# A helical minibinder against an acyl carrier protein

The binder covers a mostly helical face of an acyl carrier protein from Planctomycetota, where a patch of leucines is bordered by acidic side chains and a lysine. It is a 94-residue minibinder that meets this surface with its second and third helices.

Target sequence: MLADVNIEKEVTSIVAEVTELEESEIWEKRDADFFKDLEIDSLLALEILALIEKKFKIQIPEEKLVDITSLNATIEMTKSTIEGK

Starting binder: SVSEEEIFELMEKMRKERKKFAKKLMKGISKKYREELFERLDDIDNAEPRLIKFKYKQAKSEEEKKALLEVIEILHEQALKRIKRKVKKLKKNQ

Structure prediction before any mutation:
Amino acid sequence: MLADVNIEKEVTSIVAEVTELEESEIWEKRDADFFKDLEIDSLLALEILALIEKKFKIQIPEEKLVDITSLNATIEMTKSTIEGK
Amino acid sequence: SVSEEEIFELMEKMRKERKKFAKKLMKGISKKYREELFERLDDIDNAEPRLIKFKYKQAKSEEEKKALLEVIEILHEQALKRIKRKVKKLKKNQ
């Protein structure tokens, strides 16, 4: 539970930093599609992935890379990867 | 047909071009900001091959394999534009 809140805060912060948007805006739009609705390109998605891996000291399996589609999808993918350790 | 080796050779070529481009543009920028930019490029350069390898294994047609070359080129151009934008902002602040 506390670990889940930390993951949400850290992932939200990473996405906000990469996109140069406010954390509150990123959180408000947490279900919005990164590519279609937030205009996040493939380069930014790769940067988000790399920062998550460094932050949590994990390696996200390649098949999960397709899940970087919204803030919430990214959070759930990160939780799943951490918990599957 | 497009082989996995040809795709990875293209990625390596473009990775080297991005680093060369960044070094040229960062002349006169402080060491701290140069190191930060190169760290971000290294992060991207380490993640891209994993994505491309996964997509290559999923590709079922020559058209899909050729599309990966386009993805690599698009990511390259996006990276060059991002480097230019970041360096321009840093030079304005010096």

All structures and binding effects described here come from computational prediction, and none is measured. Each round mutates the template, meaning the best design so far, and is judged against it. Mutations are always in the binder.

Round 1. R40K changes helix 2, and A79L and R82Q change helix 3. Arg40 grazes target Glu47 and Leu51, Ala79 and Arg82 touch target Leu43, and Arg82 forms a salt bridge with Glu47. The variant is predicted to bind worse and cannot be placed reliably on the target. Crowding at position 79 or loss of the bridge could be responsible.

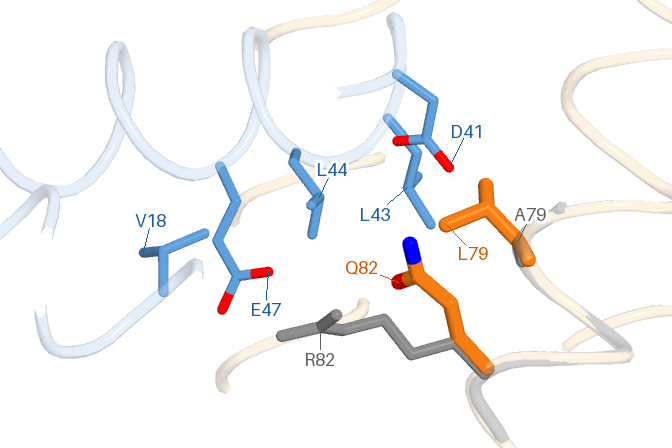
R82Q and A79L, overlaid on the template's pose near target Leu43 and Glu47, with old side chains gray, new ones orange and target residues blue. Throughout, dashed lines are the polar contacts of just the one model drawn; the description keeps to bonds found in a majority of the models.

Round 2. L51I alters a helix 2 leucine that rests against target Leu46 and Leu65. Predicted affinity is essentially unchanged, and the template stays. Isoleucine reaches the same leucines, suggesting that this hydrophobic spot accepts more than one shape.

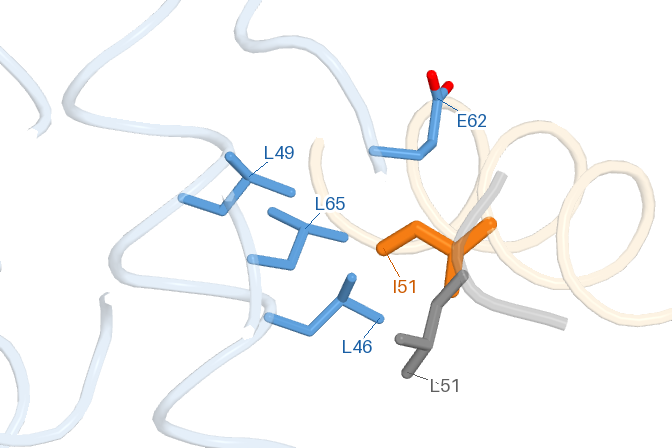
L51I beside target Leu46 and Leu65.

Round 3. Q78W, R82L and K89Y all lie in helix 3. Gln78 touches target Asp41 and Leu43 and hydrogen-bonds to the Leu43 backbone, while Arg82 and Lys89 pair with target Glu47 and Glu20, respectively. The predicted effect is negative, and no dependable binding geometry emerges. Largely hydrophobic replacements probably suit this acidic edge poorly.

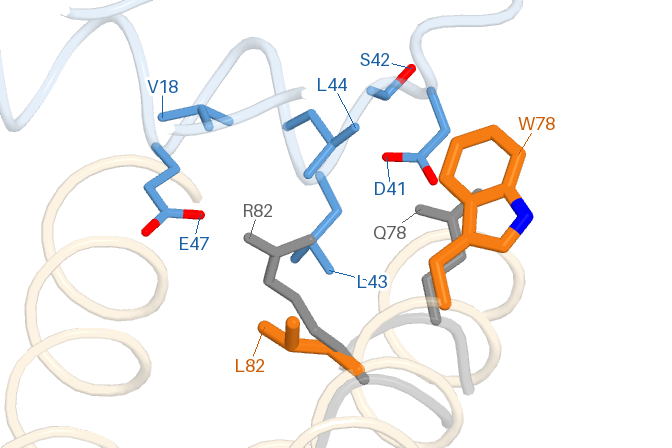
Q78W and R82L near target Asp41, Leu43 and Glu47.

Round 4. L51M and F54Y in helix 2 come with V71E in helix 3. Binder Leu51 contacts target Leu46 and Leu65, Phe54 lies against target Glu62 and Glu63, and Val71 has no lasting partner. The modelled interaction gets stronger, and this becomes the template. Met51 and Tyr54 keep those contacts, Tyr54 adds target Val66, and Glu71 makes none. The tyrosine's longer reach may help, though its contribution is not isolated.

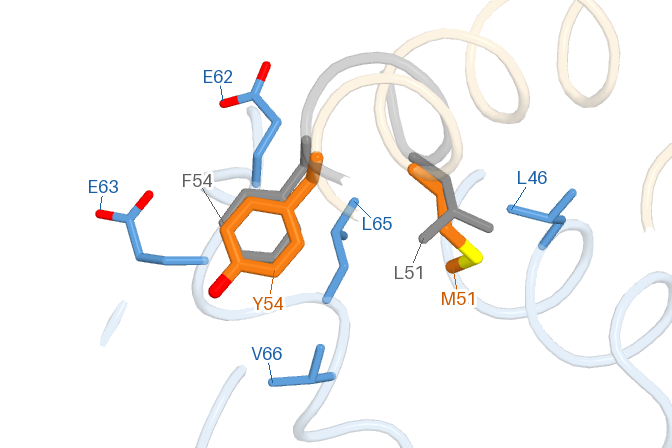
F54Y and L51M with target Leu46, Glu62, Glu63, Leu65 and Val66.

Round 5. K89R replaces a helix 3 lysine that forms a salt bridge with target Glu20. The variant is predicted to bind about as well and is not kept. Arginine makes the same bridge, so either positive side chain seems to serve.

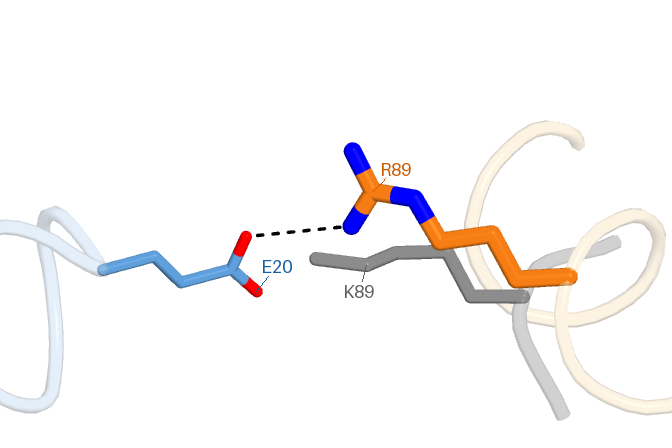
K89R near target Glu20, with the earlier binder overlaid on the new pose.

Round 6. L75D puts an acid in helix 3 where leucine touches target Ser42, Leu43 and Leu46. The predicted effect is neutral, leaving the template in place. Asp75 still touches Leu43 but sits near the like charge of target Asp41. Binder Lys55 and Glu71 gain hydrogen bonds to Ser42, which may offset that repulsion and the packing lost by binder Ile44 and Gln78.

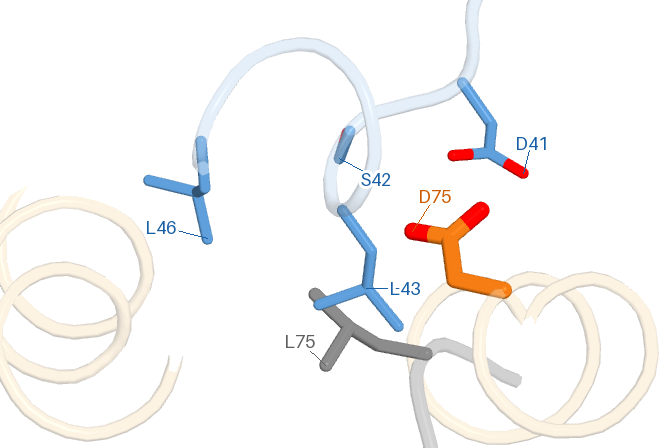
L75D among target Asp41, Ser42, Leu43 and Leu46.

Round 7. R50N shortens a helix 2 residue that bridges to target Glu53 and Glu62 and hydrogen-bonds to the backbone of target Ile60. Predicted affinity decreases. Asn50 only brushes target Glu62 and Leu65, apparently lacking the length and charge this site needs. A new bridge from binder Lys57 to Glu62 does not make up the difference.

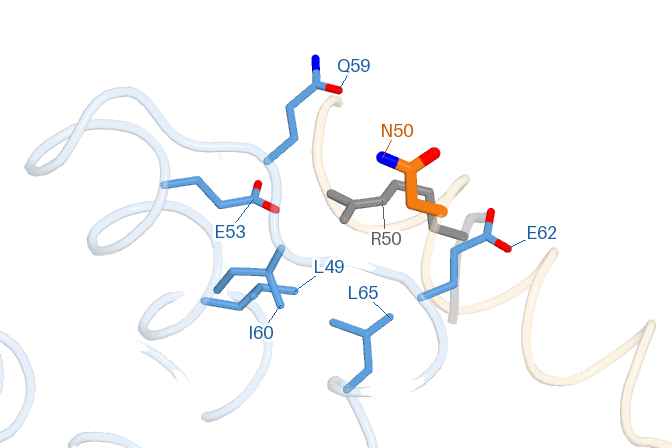
R50N with target Glu53, Ile60 and Glu62.

Round 8. A47V enlarges a helix 2 alanine in faint contact with target Leu46 and Leu49. The mutation is predicted to stabilize the complex and is carried forward. Val47 nestles against target Leu46, Leu49, Ala50 and Leu65, so its extra carbons probably fill hydrophobic space that alanine leaves open.

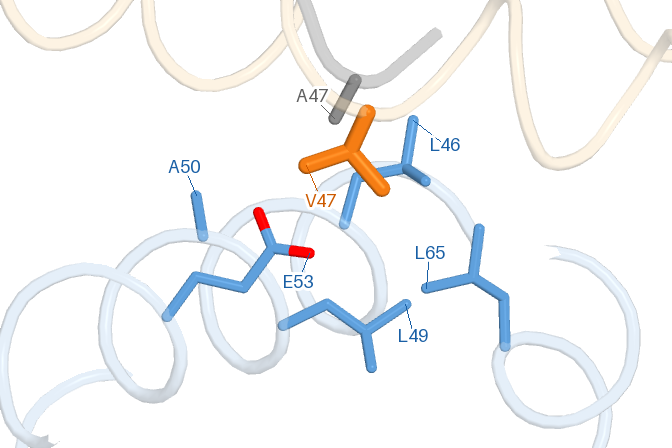
A47V facing target Leu46, Leu49, Ala50 and Leu65.

Round 9. K89R returns on a template in which Lys89 has no steady partner. The modelled interaction holds level, and lysine stays. Arg89 merely skims target Glu20, probably too loosely to matter.

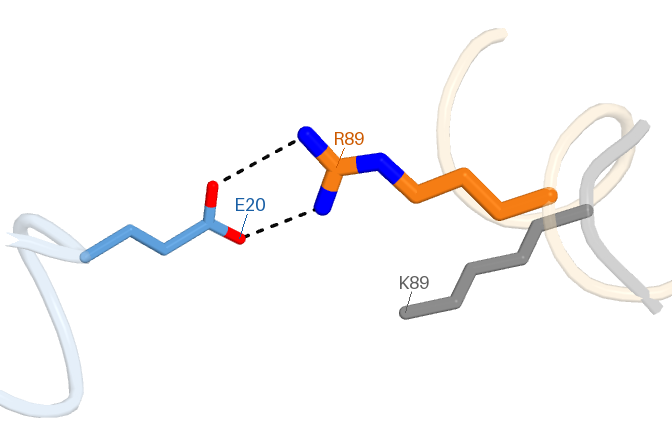
K89R and target Glu20.

Round 10. K86L replaces a helix 3 lysine with no persistent target contact. Predicted affinity increases, giving a new template. Leu86 also stays off the target. Elsewhere, binder Arg40 gains salt bridges to target Glu17 and Glu47 and leaves the like charge of target Lys54, while binder Asp43 and Val47 lose some packing. The benefit may therefore be indirect.

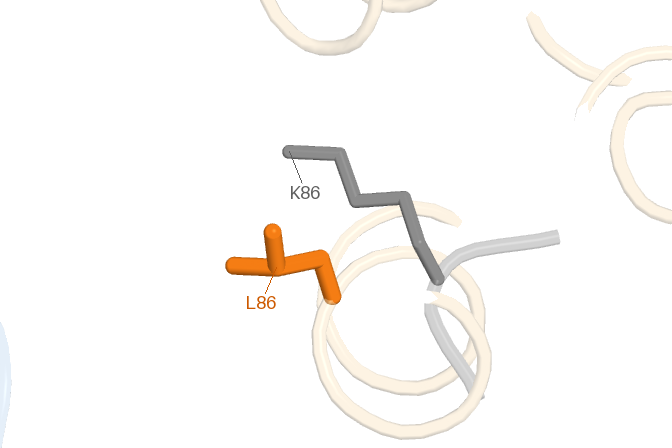
K86L, with no target residue near enough to draw.

Round 11. I44R and Y54V in helix 2 are combined with L75F in helix 3. Ile44 touches target Leu43 and Glu47; Tyr54 meets target Glu62, Glu63 and Val66; Leu75 covers target Ser42, Leu43 and Leu46. The modelled interaction gets weaker. Arg44 bridges to Glu47, but Val54 loses Glu63, Phe75 loses Ser42, and binder Arg40 gives up its bridge to target Glu17. These losses may outweigh the new contacts.

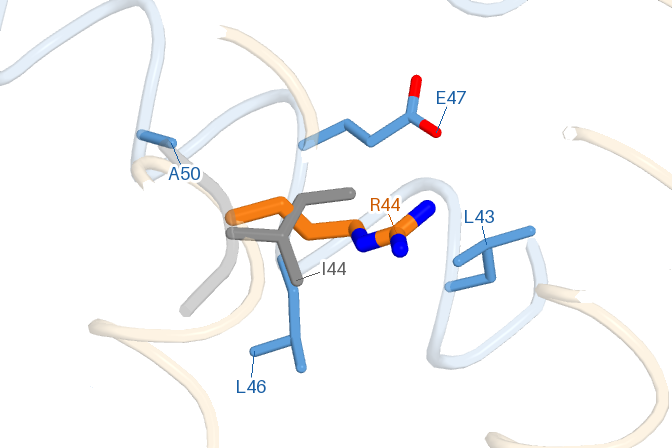
I44R near target Leu43, Leu46 and Glu47.

Round 12. I44L, L75T and A79E change residues from both helices that converge on target Leu43. The variant is predicted to bind far worse. All three still touch Leu43, but Leu44 trades target Glu47 for Leu46, and Thr75 loses target Ser42 and Leu46. Pressing the charge of Glu79 against a leucine on an acidic face is a plausible cause, though it is not tested alone.

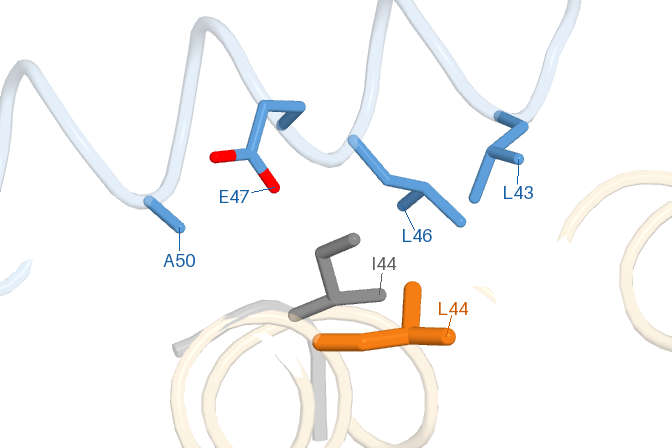
I44L beside target Leu43, Leu46 and Glu47.

Round 13. L41V trims a helix 2 leucine that has no regular contact with the target. It is predicted to destabilize the complex. Val41 makes no contact either, while binder Gln78 loses a hydrogen bond to the backbone of target Ser42. The contacts offer no direct explanation, but valine may support the helix or the binder's core less well.

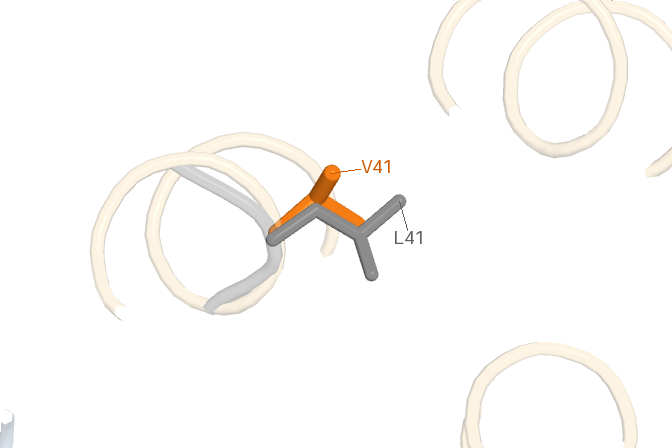
L41V, with no target residue within drawing range.

Round 14. E48Q in helix 2 accompanies Q78M and R85P in helix 3. Glu48 touches target Leu46, Gln78 hydrogen-bonds to the backbone of target Ser42 and Leu43, and Arg85 pairs with target Glu20. Predicted affinity decreases sharply. Gln48 keeps its contact, Met78 packs without the hydrogen bonds, and Pro85 has no partner. Proline probably distorts helix 3, and the missing hydrogen bonds may add to the cost.

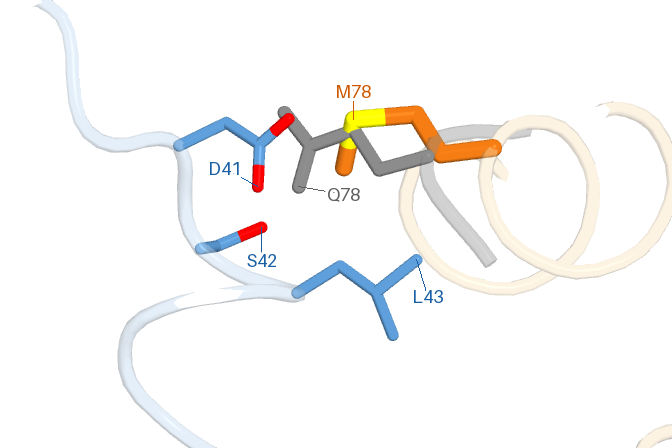
Q78M next to target Asp41, Ser42 and Leu43.

Round 15. K89R is tried with Lys89 now lying against target Glu20 in a salt bridge. There is no appreciable predicted effect, so the template stands. Arg89 bridges to both Glu17 and Glu20 of the target, but such peripheral pairs probably gain little in competition with water.

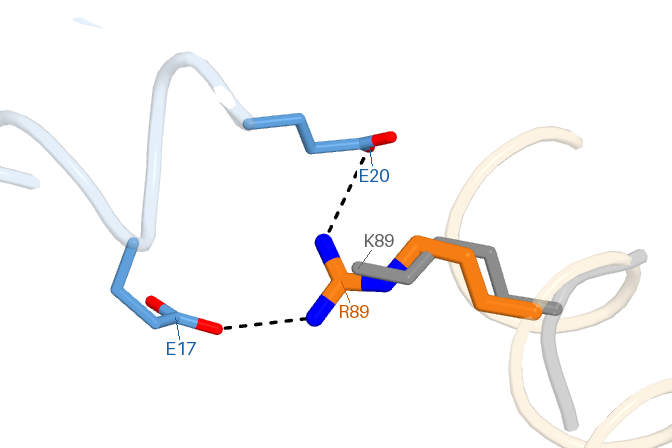
K89R with target Glu17 and Glu20.

Round 16. K13E, P49E and R85Q fall in helices 1, 2 and 3, respectively. Of the old residues, only Arg85 engages the target, through a salt bridge to Glu20. The predicted effect is positive, and all three enter the template. None of the new residues holds a target contact, and binder Arg82 also loses a bridge to Glu20, so the contacts do not explain the gain. Removing proline might steady helix 2.

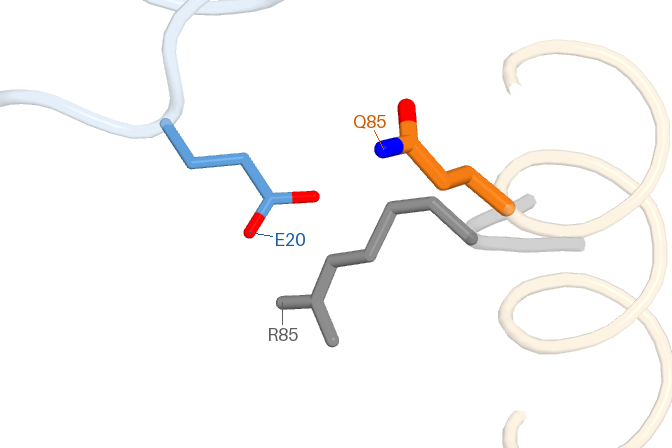
R85Q near target Glu20.

Round 17. R82M removes the charge from a helix 3 arginine that lies along target Leu43 and Leu44 and pairs with target Glu47. The modelled interaction gets weaker. Met82 retains only Leu43, suggesting that arginine supplies both useful packing and a complementary charge.

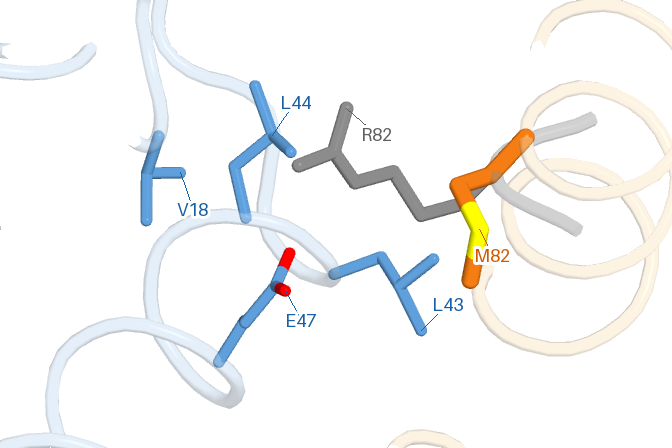
R82M with target Leu43, Leu44 and Glu47.

Round 18. Q78R replaces the helix 3 glutamine that touches target Asp41 and Leu43 and hydrogen-bonds to the Leu43 backbone. Predicted affinity stays about the same, and glutamine is retained. Arg78 keeps the packing and bonds to target Ser42 instead, apparently an even exchange.

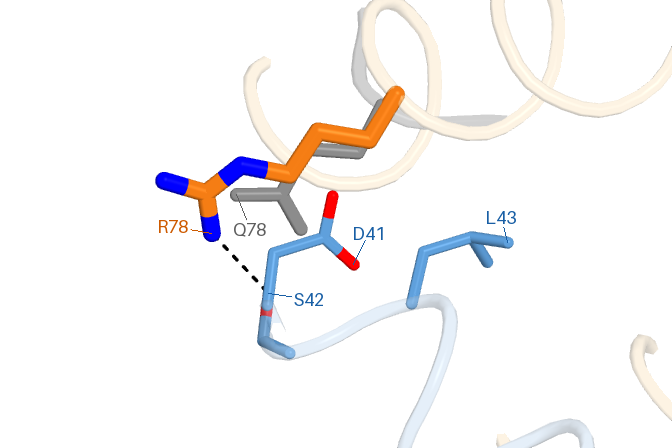
Q78R beside target Asp41, Ser42 and Leu43.

The best design is the template from round 16, which carries K13E, A47V, P49E, L51M, F54Y, V71E, R85Q and K86L. It is predicted to bind far better than the starting binder, and its interface is modelled with confidence.

Final binder: SVSEEEIFELMEEMRKERKKFAKKLMKGISKKYREELFERLDDIDNVEERMIKYKYKQAKSEEEKKALLEEIEILHEQALKRIKQLVKKLKKNQ

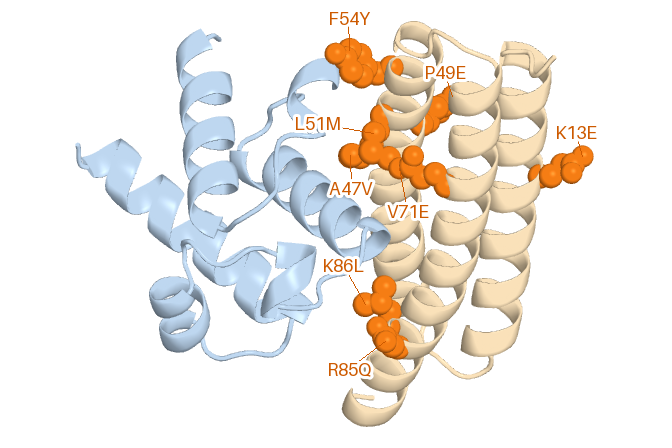
The final complex, with the target pale blue, the binder pale orange and side chains that differ from the start as orange spheres.

Against this target, the predictions favor a hydrophobic center flanked by long, positive side chains. In the center, they prefer valine to alanine at binder position 47, facing target Leu49, Ala50 and Leu65. Binder position 51 accepts leucine, isoleucine or methionine, and the best design has an aromatic ring at 54, with Ile44 and Ala79 against target Leu43. On the flanks, binder Arg50 and Arg82 pair with target Glu53 and Glu47, and a neutral replacement for either lowers predicted affinity. Binder Glu39 and Asp43 complement target Lys54. Position 78 appears to want a hydrogen-bond donor such as glutamine or arginine, while 75 tolerates aspartate and 89 takes lysine or arginine equally.

The predictions argue against shortening binder Leu41 to valine and favor leucine at 86, so positions outside the contact surface also deserve attention. Proline at 85, a bulky or charged residue at 79, a hydrophobic residue at 78 and replacements for Ile44 all look best avoided, although that evidence comes only from combined mutations.